Mutating an antibody Fv against a Pseudoalteromonadaceae transcriptional regulator

The starting design is an antibody Fv that meets its target, a transcriptional regulator from Pseudoalteromonadaceae (possibly a single domain of it), mainly through heavy-chain loops. All structures and outcomes here are computed, not measured: the effect of each mutation is inferred from how a prediction model rates the interface.

Target: MKNNALKKAINIFGDQTSLSKAIGCSQQNISYWLKTGKVAADKVIPLERATGIPRYEFRPDIFPDDNDNNKRAA

Starting design: VH: QVQLVQSGAEVKKPGASVKVSCKASGYTFLDYNMNWVRQAPGQGLEWIGVILPFNGATWLDQKFKDRVTITVDKSTSTAYMELSSLRSEDTAVYYCARTQAYRPEDIYWGQGTLVTVSS VL: EIVLTQSPATLSLSPGERATLSCRASESFNNDQSRFLNWFQQKPGQPPKLLIHAASKLASGVPSRFSGSGSGTDFTLTISSLEPEDFAVYFCQQFDVKLVTFGGGTKVEIK

Predicted starting complex, target first:
């Protein structure tokens, strides 16, 4: 499972404390999500807004990538 | 069709404050970050700070932190930058610039607002 | 904190000549932290216009005579053959969401 999108978001803001400020949570929340590999569902949209990383990169199980269906058409 | 339209030029005396507005249109205001940058006549560009409109989180250059307030009005898709205790060296064109952290090439600038500080 | 030093301050050239503009960073960039080196063009009375992002990637609608190169601390903007509209000021910029830094600029002026 992956923390790729969450790690990108942390790198964009430089550290976990700055990211927590950007999305309205605690730094401990971010540490927990790195450990579990799952960002809280209610923070996915704040993450997308703060970073521009698409919501489906954080939680594809909740927010499917609509473009996946178009890729299959070829 | 992204547009950032700034308020008109201002003439101020030393010690006063100025509040510059930046009205955004043509995109979802809450999905992008808003920066303020200034440029003194004949000089380079100087970053002032950034705000995340959806929750109001801000970061300011240390040079400005005691004199600048950056805010947004979500209902009008408008960002504001207020600079207090004006000095003659604050004479500059002030720009808003919309950025997206993940795609830095996705940047748009306002037209600029000239603020002149003179006695 | 990164300081960007541009050289030369002024570059006096004629149309058709090659322009080479330098930007030196006080410390090496880390690309995986979203710290990108960008180049902007600015004409009098206008806001800056993005030319190059990520040191070498051409922005949409920018002519192919513009190119960027470099890594680490040394970056270059090249204009292969100057057109009349290219006489302007050019800034390098390091982008970080929390802290944006600009170089002092290079003015490219007609000889």
């Amino acid at each position: 499972m992956k923390n790729n999108a969450l790690k990108k978001a942390i790198n964009i803001f430089g550290d976990q404390t700055s990211l927590s400020k950007a999305i309205g949570c605690s730094q401990q929340n971010i540490s927990y999500w790195l450990k579990t590999g799952k960002v809280a569902a209610d923070k996915v949209i704040p993450l997308e807004r703060a970073t521009g990383i698409p919501r489906y990169e954080f939680r594809p199980d909740i927010f499917p990538d609509d473009n996946d269906n178009n890729k299959r058409a070829a | 069709q992204v547009q950032l339209v700034q308020s008109g030029a201002e003439v101020k005396k030393p010690g006063a404050s100025v509040k510059v507005s930046c009205k955004a249109s043509g995109y979802t205001f809450l999905d992008y970050n808003m920066n303020w940058v200034r440029q003194a006549p004949g000089q380079g560009l100087e970053w002032i700070g950034v705000i995340l409109p959806f929750n109001g989180a801000t970061w300011l250059d240390q040079k400005f932190k005691d004199r600048v307030t950056i805010t947004v009005d979500k209902s009008t898709s408008t960002a504001y930058m207020e600079l207090s205790s004006l000095r003659s060296e604050d004479t500059a064109v002030y720009y808003c610039a919309r950025t997206q952290a993940y795609r830095p090439e996705d940047i748009y600038w306002g037209q600029g607002t000239l603020v002149t500080v003179s006695s | 904190e990164i300081v960007l030093t541009q050289s030369p301050a002024t570059l006096s050239l004629s149309p058709g000549e090659r322009a080479t503009l330098s930007c030196r960073a006080s410390e090496s960039f880390n690309n995986d932290q979203s710290r990108f080196l960008n180049w902007f063009q600015q004409k009098p009375g206008q806001p800056p216009k993005l030319l190059i992002h990520a040191a070498s990637k051409l922005a949409s609608g920018v002519p192919s005579r513009f190119s960027g190169s470099g890594s680490g601390t040394d970056f270059t903007l090249t204009i292969s053959s100057l057109e009349p509209e290219d006489f302007a000021v050019y800034f390098c910029q390091q982008f970080d969401v929390k802290l944006v830094t600009f170089g002092g600029g290079t003015k490219v002026e007609i000889k």

Numbering runs sequentially along each chain, not by an antibody scheme. In CDR-H1, heavy Asp31 forms a salt bridge with target Arg49. CDR-H2 lies across the target's helices, with heavy Phe54 against target Pro46, Arg49 and Ala50, and heavy Trp59 against target Phe13, Ser18, Lys21 and Ala22. CDR-H3 reaches target Lys8 and the stretch from Thr51 to Ile53, where a helix runs into a loop. The light chain covers target Ile12, Phe13, Asp15 and Ser18. Each mutant is made from the best design so far, called the parent.

1. When heavy Asp31→Trp, Thr58→Val and Gln100→Glu are introduced, the complex is predicted to be far weaker. The model cannot place this mutant reliably. In the parent, these positions supply the salt bridge to target Arg49, a backbone hydrogen bond to target Lys21 and a contact with target Gly52. Tryptophan cannot pair with arginine as a carboxylate does, a plausible cost, though any of the three mutations may contribute.

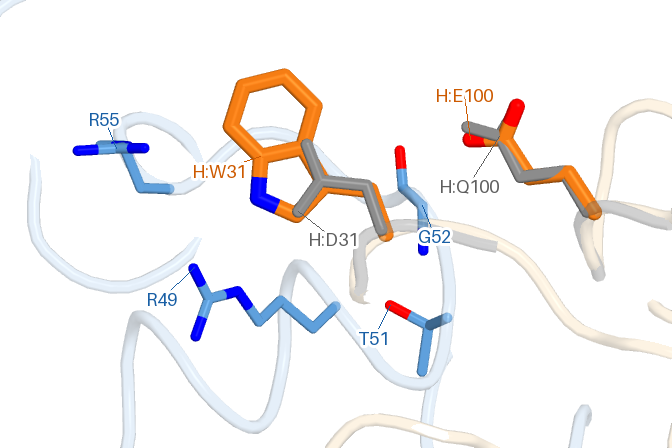
Heavy Asp31→Trp and Gln100→Glu laid onto the parent's pose near target Arg49, Thr51 and Gly52, with old side chains gray, new ones orange and target residues blue. Only one of the repeated predictions is pictured each time, with dashes for its possible hydrogen bonds; the text counts only contacts that most of the models share.

2. Checked in silico, heavy Leu30→Trp with light Lys98→Met looks like a large downgrade. Heavy Leu30 rests against target Arg49, whereas tryptophan only grazes it, and the neighboring heavy Asp31 salt bridge disappears. Light Lys98 bonds to target Asp15, Ser18 and the Phe13 backbone; methionine keeps only nonpolar contact with Phe13. It has a similar reach but no charged amino group, which suggests that this spot prefers a polar tip.

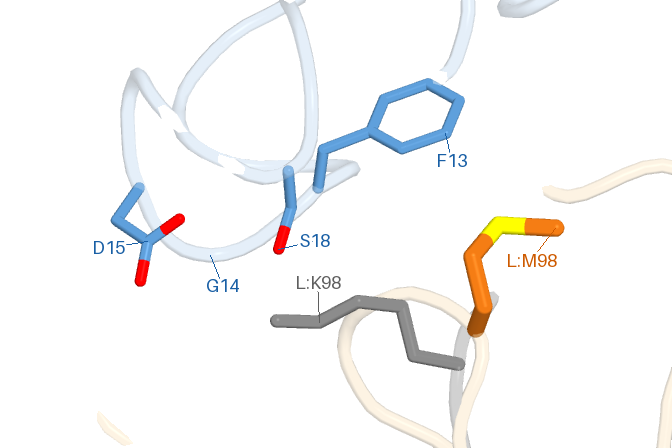
Light Lys98→Met beside target Phe13, Asp15 and Ser18.

3. In the heavy Ala57→Val, light Asp96→Arg mutant, predicted recognition of the target improves. Valine offers target Lys21 more nonpolar surface than alanine does. Light Asp96 merely brushes target Ile12, while the longer arginine hydrogen-bonds to the target Asn11 backbone. Either could outweigh the contacts lost elsewhere with target Ile12 and Phe13. Both mutations pass into the new parent.

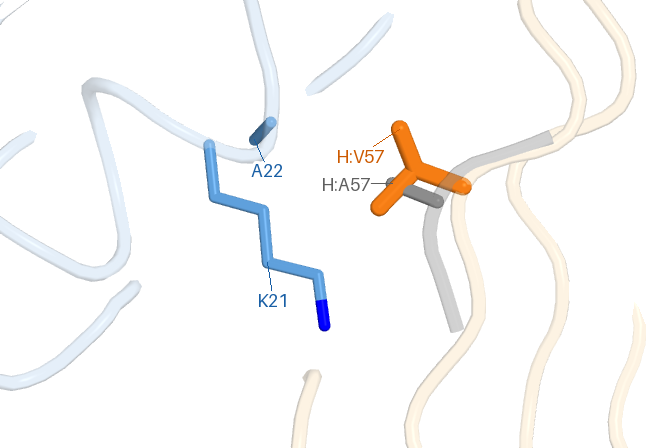
Heavy Ala57→Val beside target Lys21 and Ala22.

4. Heavy Asn33→Glu and Leu52→Glu, both within the binding region, strongly disfavor predicted binding. No dependable pose emerges. In the parent, heavy Asn33 lies at the edge of target Arg49 and Ala50, and heavy Leu52 sits against target Ala22. Despite the nearby arginine, this surface is largely nonpolar, and burying carboxylates against it is probably costly.

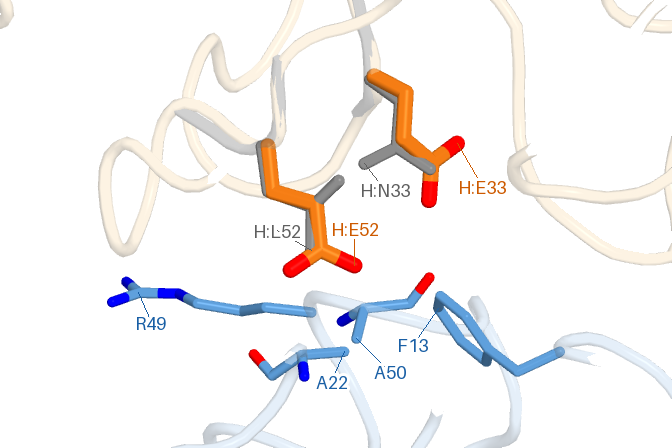
Heavy Leu52→Glu and Asn33→Glu laid onto the parent's pose near target Phe13, Ala22, Arg49 and Ala50.

5. The sequence containing heavy Phe54→Leu and light Asp32→Thr is expected to bind more loosely. The phenylalanine ring spans target Pro46, Arg49 and Ala50, but leucine reaches only Arg49, and heavy Trp59 slips off target Lys21 and Ala22. Threonine also gives up the hydrogen bond from light Asp32 to target Asn11. A broad, flat ring seems the better cover for this helix face.

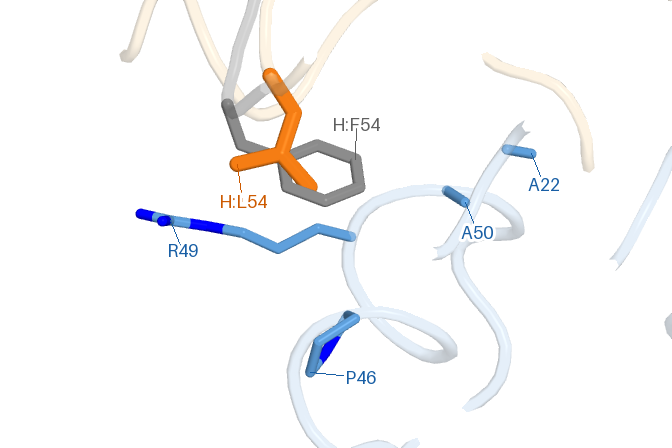
Heavy Phe54→Leu beside target Pro46, Arg49 and Ala50.

6. Relative to the parent, heavy Leu30→Trp, Asn33→Ser and Tyr102→Ser together probably bind about the same. Tryptophan now lies against target Arg49, and heavy Ser33 makes no lasting contact. Heavy Ser102 loses the tyrosine's contacts with target Lys8, Ile12, Gly52 and Ile53, but keeps the main-chain hydrogen bond to target Thr51 and adds a bond to that backbone, which may compensate. Since heavy Trp30 is tolerated here, suspicion in mutant 2 shifts toward light Met98. The parent is retained.

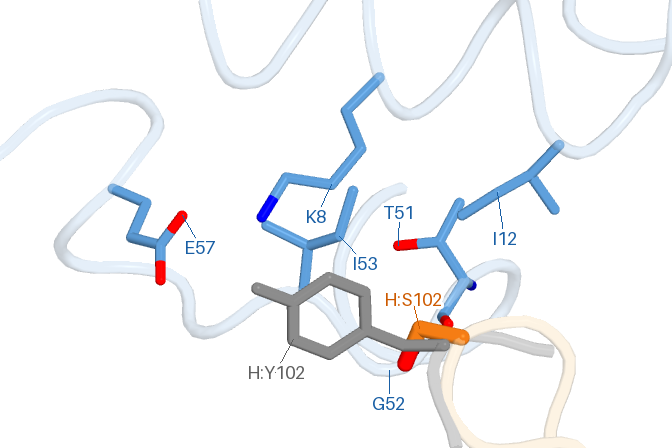
Heavy Tyr102→Ser near target Lys8, Ile12, Thr51, Gly52 and Ile53.

7. When heavy Ala101→Val and light Asp32→Glu are introduced, the modelled complex is tighter. Heavy residue 101 trades contact with target Thr51 for Ile12, a good nonpolar match for valine, while heavy Gln100 gains hydrogen bonds to the backbone of target Arg49 and Gly52. Light Glu32 loses the hydrogen bond to target Asn11, and light Lys98 its salt bridge to target Asp15, so neither seems essential. This mutant becomes the parent.

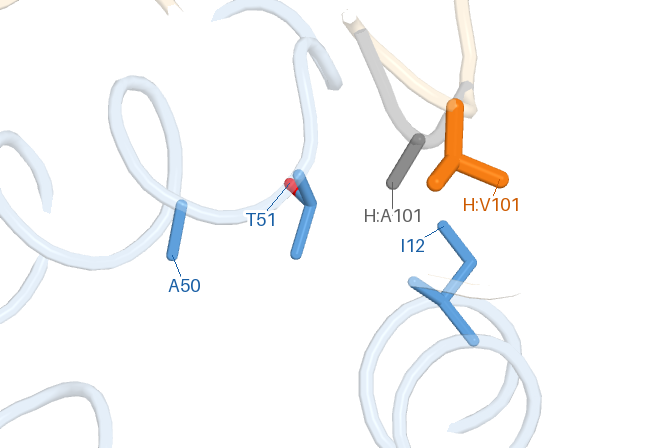
Heavy Ala101→Val beside target Ile12, Ala50 and Thr51.

8. Checked computationally, heavy Tyr102→Leu with light Phe36→Arg looks like a downgrade. Leucine still meets target Gly52 and Ile53, but loses Lys8 and the main-chain bond to Thr51 that even serine keeps. Light Phe36 covers target Asn11 and Ile12, whereas arginine scarcely reaches Ile12. Both the missing backbone bond and the loss of a ring beside a hydrophobic residue are plausible causes.

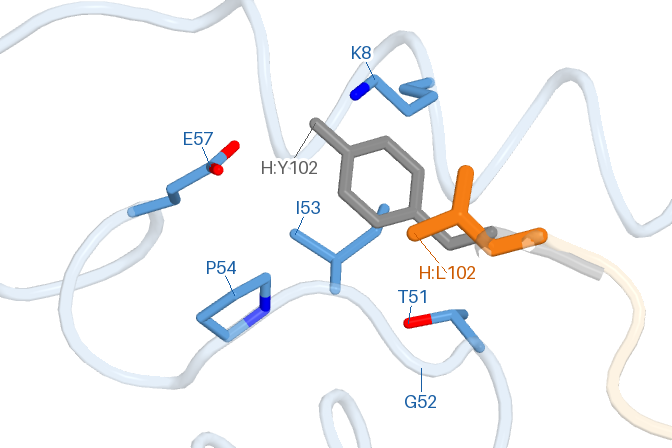
Heavy Tyr102→Leu near target Lys8, Thr51, Gly52 and Ile53.

9. In the heavy Phe54→Tyr, Val101→Tyr, Arg103→Ser mutant, computed recognition is far poorer than in the parent. Heavy Tyr54 gains a hydrogen bond to the target Ala22 backbone but leaves target Pro46. Heavy Tyr101 still contacts target Ile12, and heavy Ser103 drops the arginine's faint contact with target Gly52. Heavy Gln100 loses its backbone partners, target Arg49 and Gly52, perhaps because the bulky ring next door displaces CDR-H3.

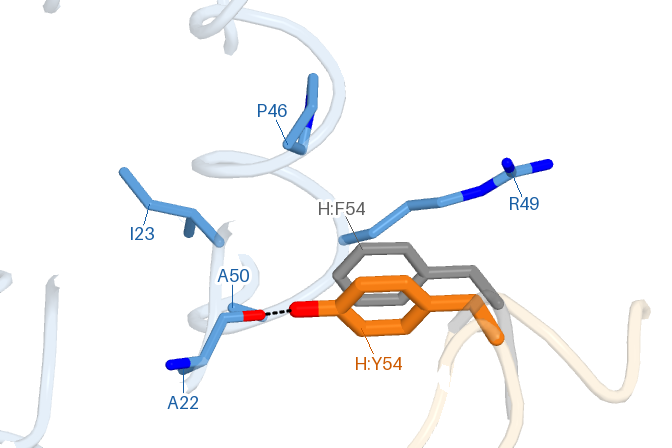
Heavy Phe54→Tyr near target Ala22, Pro46, Arg49 and Ala50.

10. Heavy Asp31→Gln, Trp59→Val and Tyr102→Val together weigh heavily against predicted binding. The model finds no convincing arrangement. Glutamine removes the charge facing target Arg49. The small valines replace rings that cover target Phe13, Ser18, Lys21 and Ala22 on one side and target Lys8, Gly52 and Ile53 on the other. With so much removed at once, the individual costs cannot be separated.

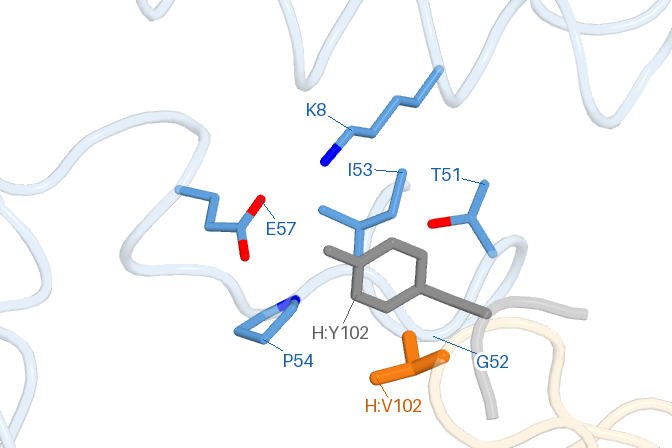
Heavy Tyr102→Val laid onto the parent's pose near target Lys8, Thr51, Gly52 and Ile53.

11. The sequence containing heavy Asp31→Ile and Tyr102→Leu is predicted to bind much more loosely. Isoleucine hardly meets target Arg49 and cannot form the salt bridge. Leucine lies against target Ile12, Gly52 and Ile53, but again lacks the main-chain bond to Thr51. The drop exceeds that of mutant 8, which shares heavy Leu102, consistent with an important role for heavy Asp31.

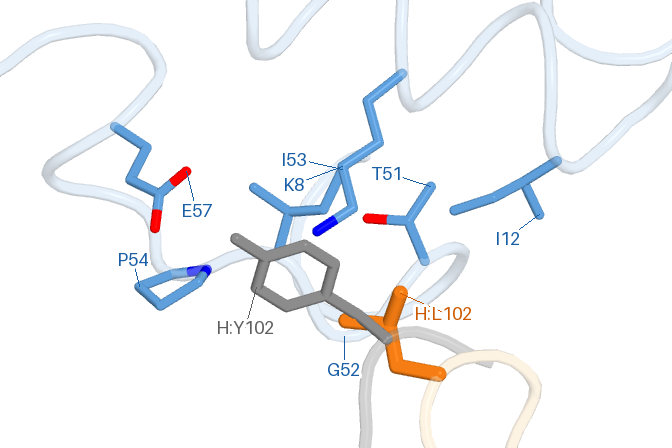
Heavy Tyr102→Leu near target Lys8, Ile12, Thr51, Gly52 and Ile53.

12. Relative to the parent, heavy Phe54→Tyr with Gln100→Phe probably binds far worse. Heavy Tyr54 contacts only target Arg49, again leaving Pro46, so the added hydroxyl may not fit the phenylalanine's site. Heavy Phe100 keeps target Gly52 but loses Thr51 and the glutamine's hydrogen bonds to the target backbone. Renewed light-chain bonds to target Asn11 and Asp15 do not make up the difference.

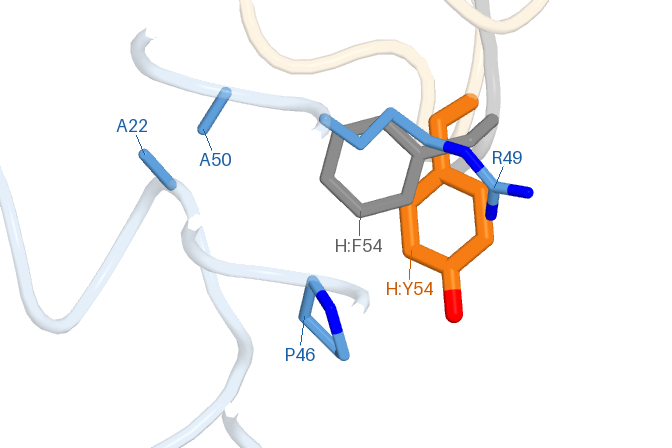
Heavy Phe54→Tyr near target Pro46, Arg49 and Ala50.

13. When heavy Leu30→Thr and light Val97→Ala are introduced, the predicted complex is essentially no different. Threonine largely withdraws from target Arg49, suggesting that the leucine contributes little. Alanine preserves the valine's contacts with target Ile12 and Phe13, including a main-chain hydrogen bond to Ile12 that needs no large side chain. Neither mutation is adopted here.

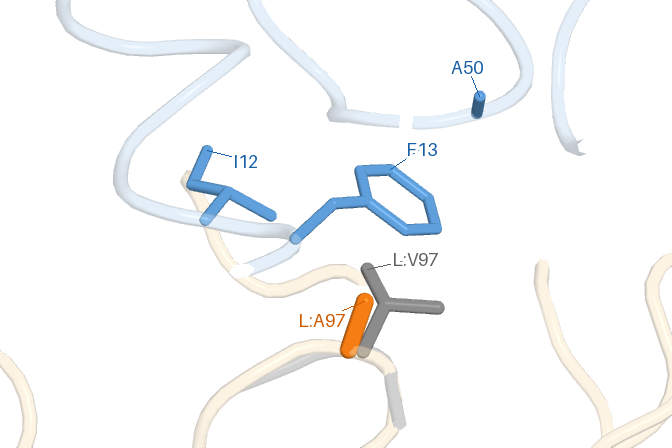
Light Val97→Ala beside target Ile12 and Phe13.

14. Checked in silico, light Gln33→Thr with Arg96→Leu looks like a wash. Light residue 33 goes from skimming target Asn11 to no persistent contact. In this parent light Arg96 leans on target Ile12, and leucine does the same, so its positive charge appears dispensable. The parent stays.

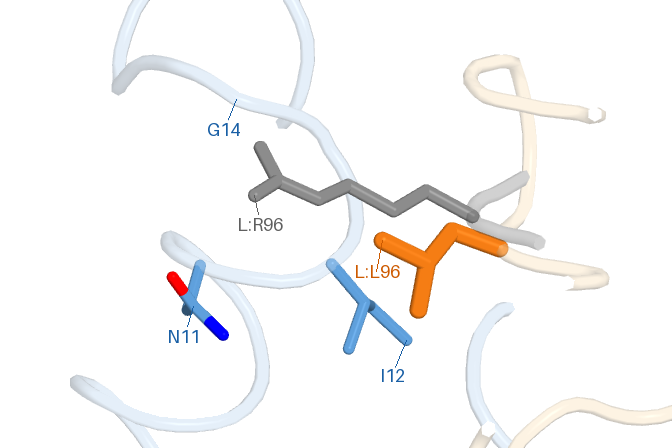
Light Arg96→Leu near target Asn11 and Ile12.

15. In the heavy Gln100→Leu, light Gln33→Arg, light Val97→Ala mutant, recognition is predicted to improve. Leucine gives up the glutamine's hydrogen bonds but stays against target Thr51 and Gly52, and heavy Arg103 settles onto Gly52 too. Light Arg33 makes no stable contact, and light Ala97 behaves as in mutant 13. A snug aliphatic fit at heavy position 100 may be responsible, although the contacts do not clearly explain the gain. All three mutations are carried forward.

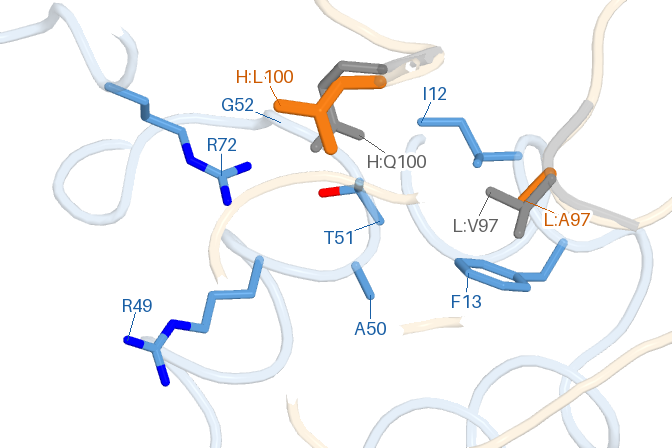
Heavy Gln100→Leu and light Val97→Ala near target Ile12, Phe13, Thr51 and Gly52.

16. Heavy Leu100→Tyr and light Lys98→Tyr strongly disfavor modelled binding. Heavy Tyr100 keeps target Gly52 but loses Thr51, just as phenylalanine does. Light Tyr98 abandons the lysine's hydrogen bond to target Ser18, turning to target Phe13 and the Ala50 backbone. Heavy Tyr102 also loses target Lys8. Either ring may be too bulky to preserve the parent's fit.

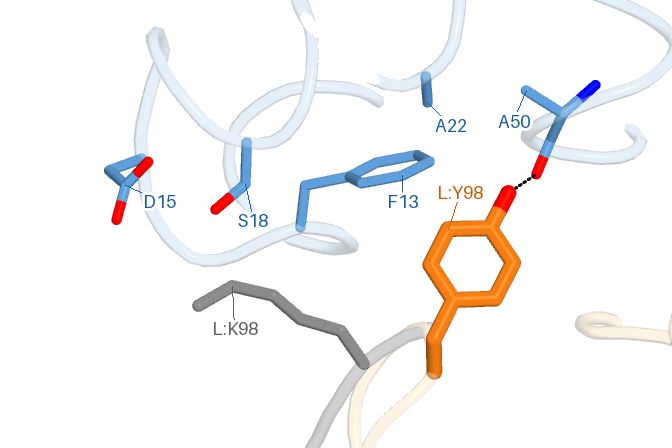
Light Lys98→Tyr near target Phe13, Ser18 and Ala50.

The best design overall is mutant 15, which has a confidently modelled interface and is predicted to bind far better than the start. It carries heavy Ala57→Val, Gln100→Leu and Ala101→Val, with light Asp32→Glu, Gln33→Arg, Asp96→Arg and Val97→Ala.

Final design: VH: QVQLVQSGAEVKKPGASVKVSCKASGYTFLDYNMNWVRQAPGQGLEWIGVILPFNGVTWLDQKFKDRVTITVDKSTSTAYMELSSLRSEDTAVYYCARTLVYRPEDIYWGQGTLVTVSS VL: EIVLTQSPATLSLSPGERATLSCRASESFNNERSRFLNWFQQKPGQPPKLLIHAASKLASGVPSRFSGSGSGTDFTLTISSLEPEDFAVYFCQQFRAKLVTFGGGTKVEIK

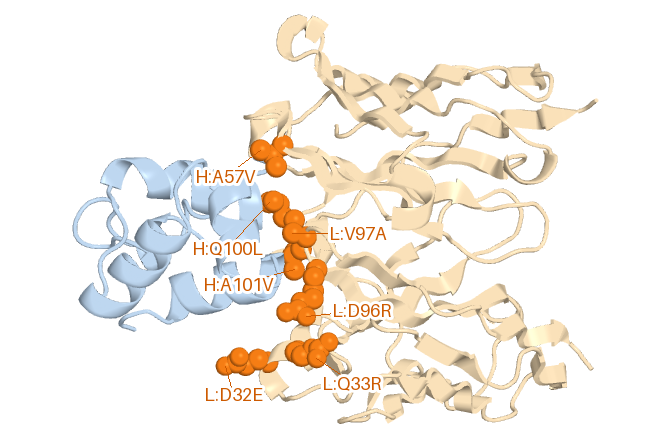
The whole final complex, with the target pale blue, the binder pale orange and side chains that differ from the start as orange spheres.

What does this target want? Because the mutations come in groups, each preference is an inference. The predictions favor an aspartate at heavy 31 facing target Arg49, a phenylalanine at heavy 54 over target Pro46 and Ala50, and a lysine at light 98 reaching target Ser18. They support keeping heavy Trp59 and light Phe36 as aromatic cover around target Phe13 and Ile12. Modest aliphatic side chains suit heavy 57, 100 and 101, against target Lys21, Thr51 and Ile12 respectively. Heavy 102 should preserve the main-chain bond to target Thr51, as tyrosine and serine do. Heavy 30 and light 33, 96 and 97 appear more forgiving.

The predictions argue against removing the charge at heavy 31 or light 98, placing acids at heavy 33 and 52, and putting leucine or tyrosine at heavy 54. They also disfavor aromatic rings at heavy 100 and 101, and branched aliphatic side chains at heavy 102.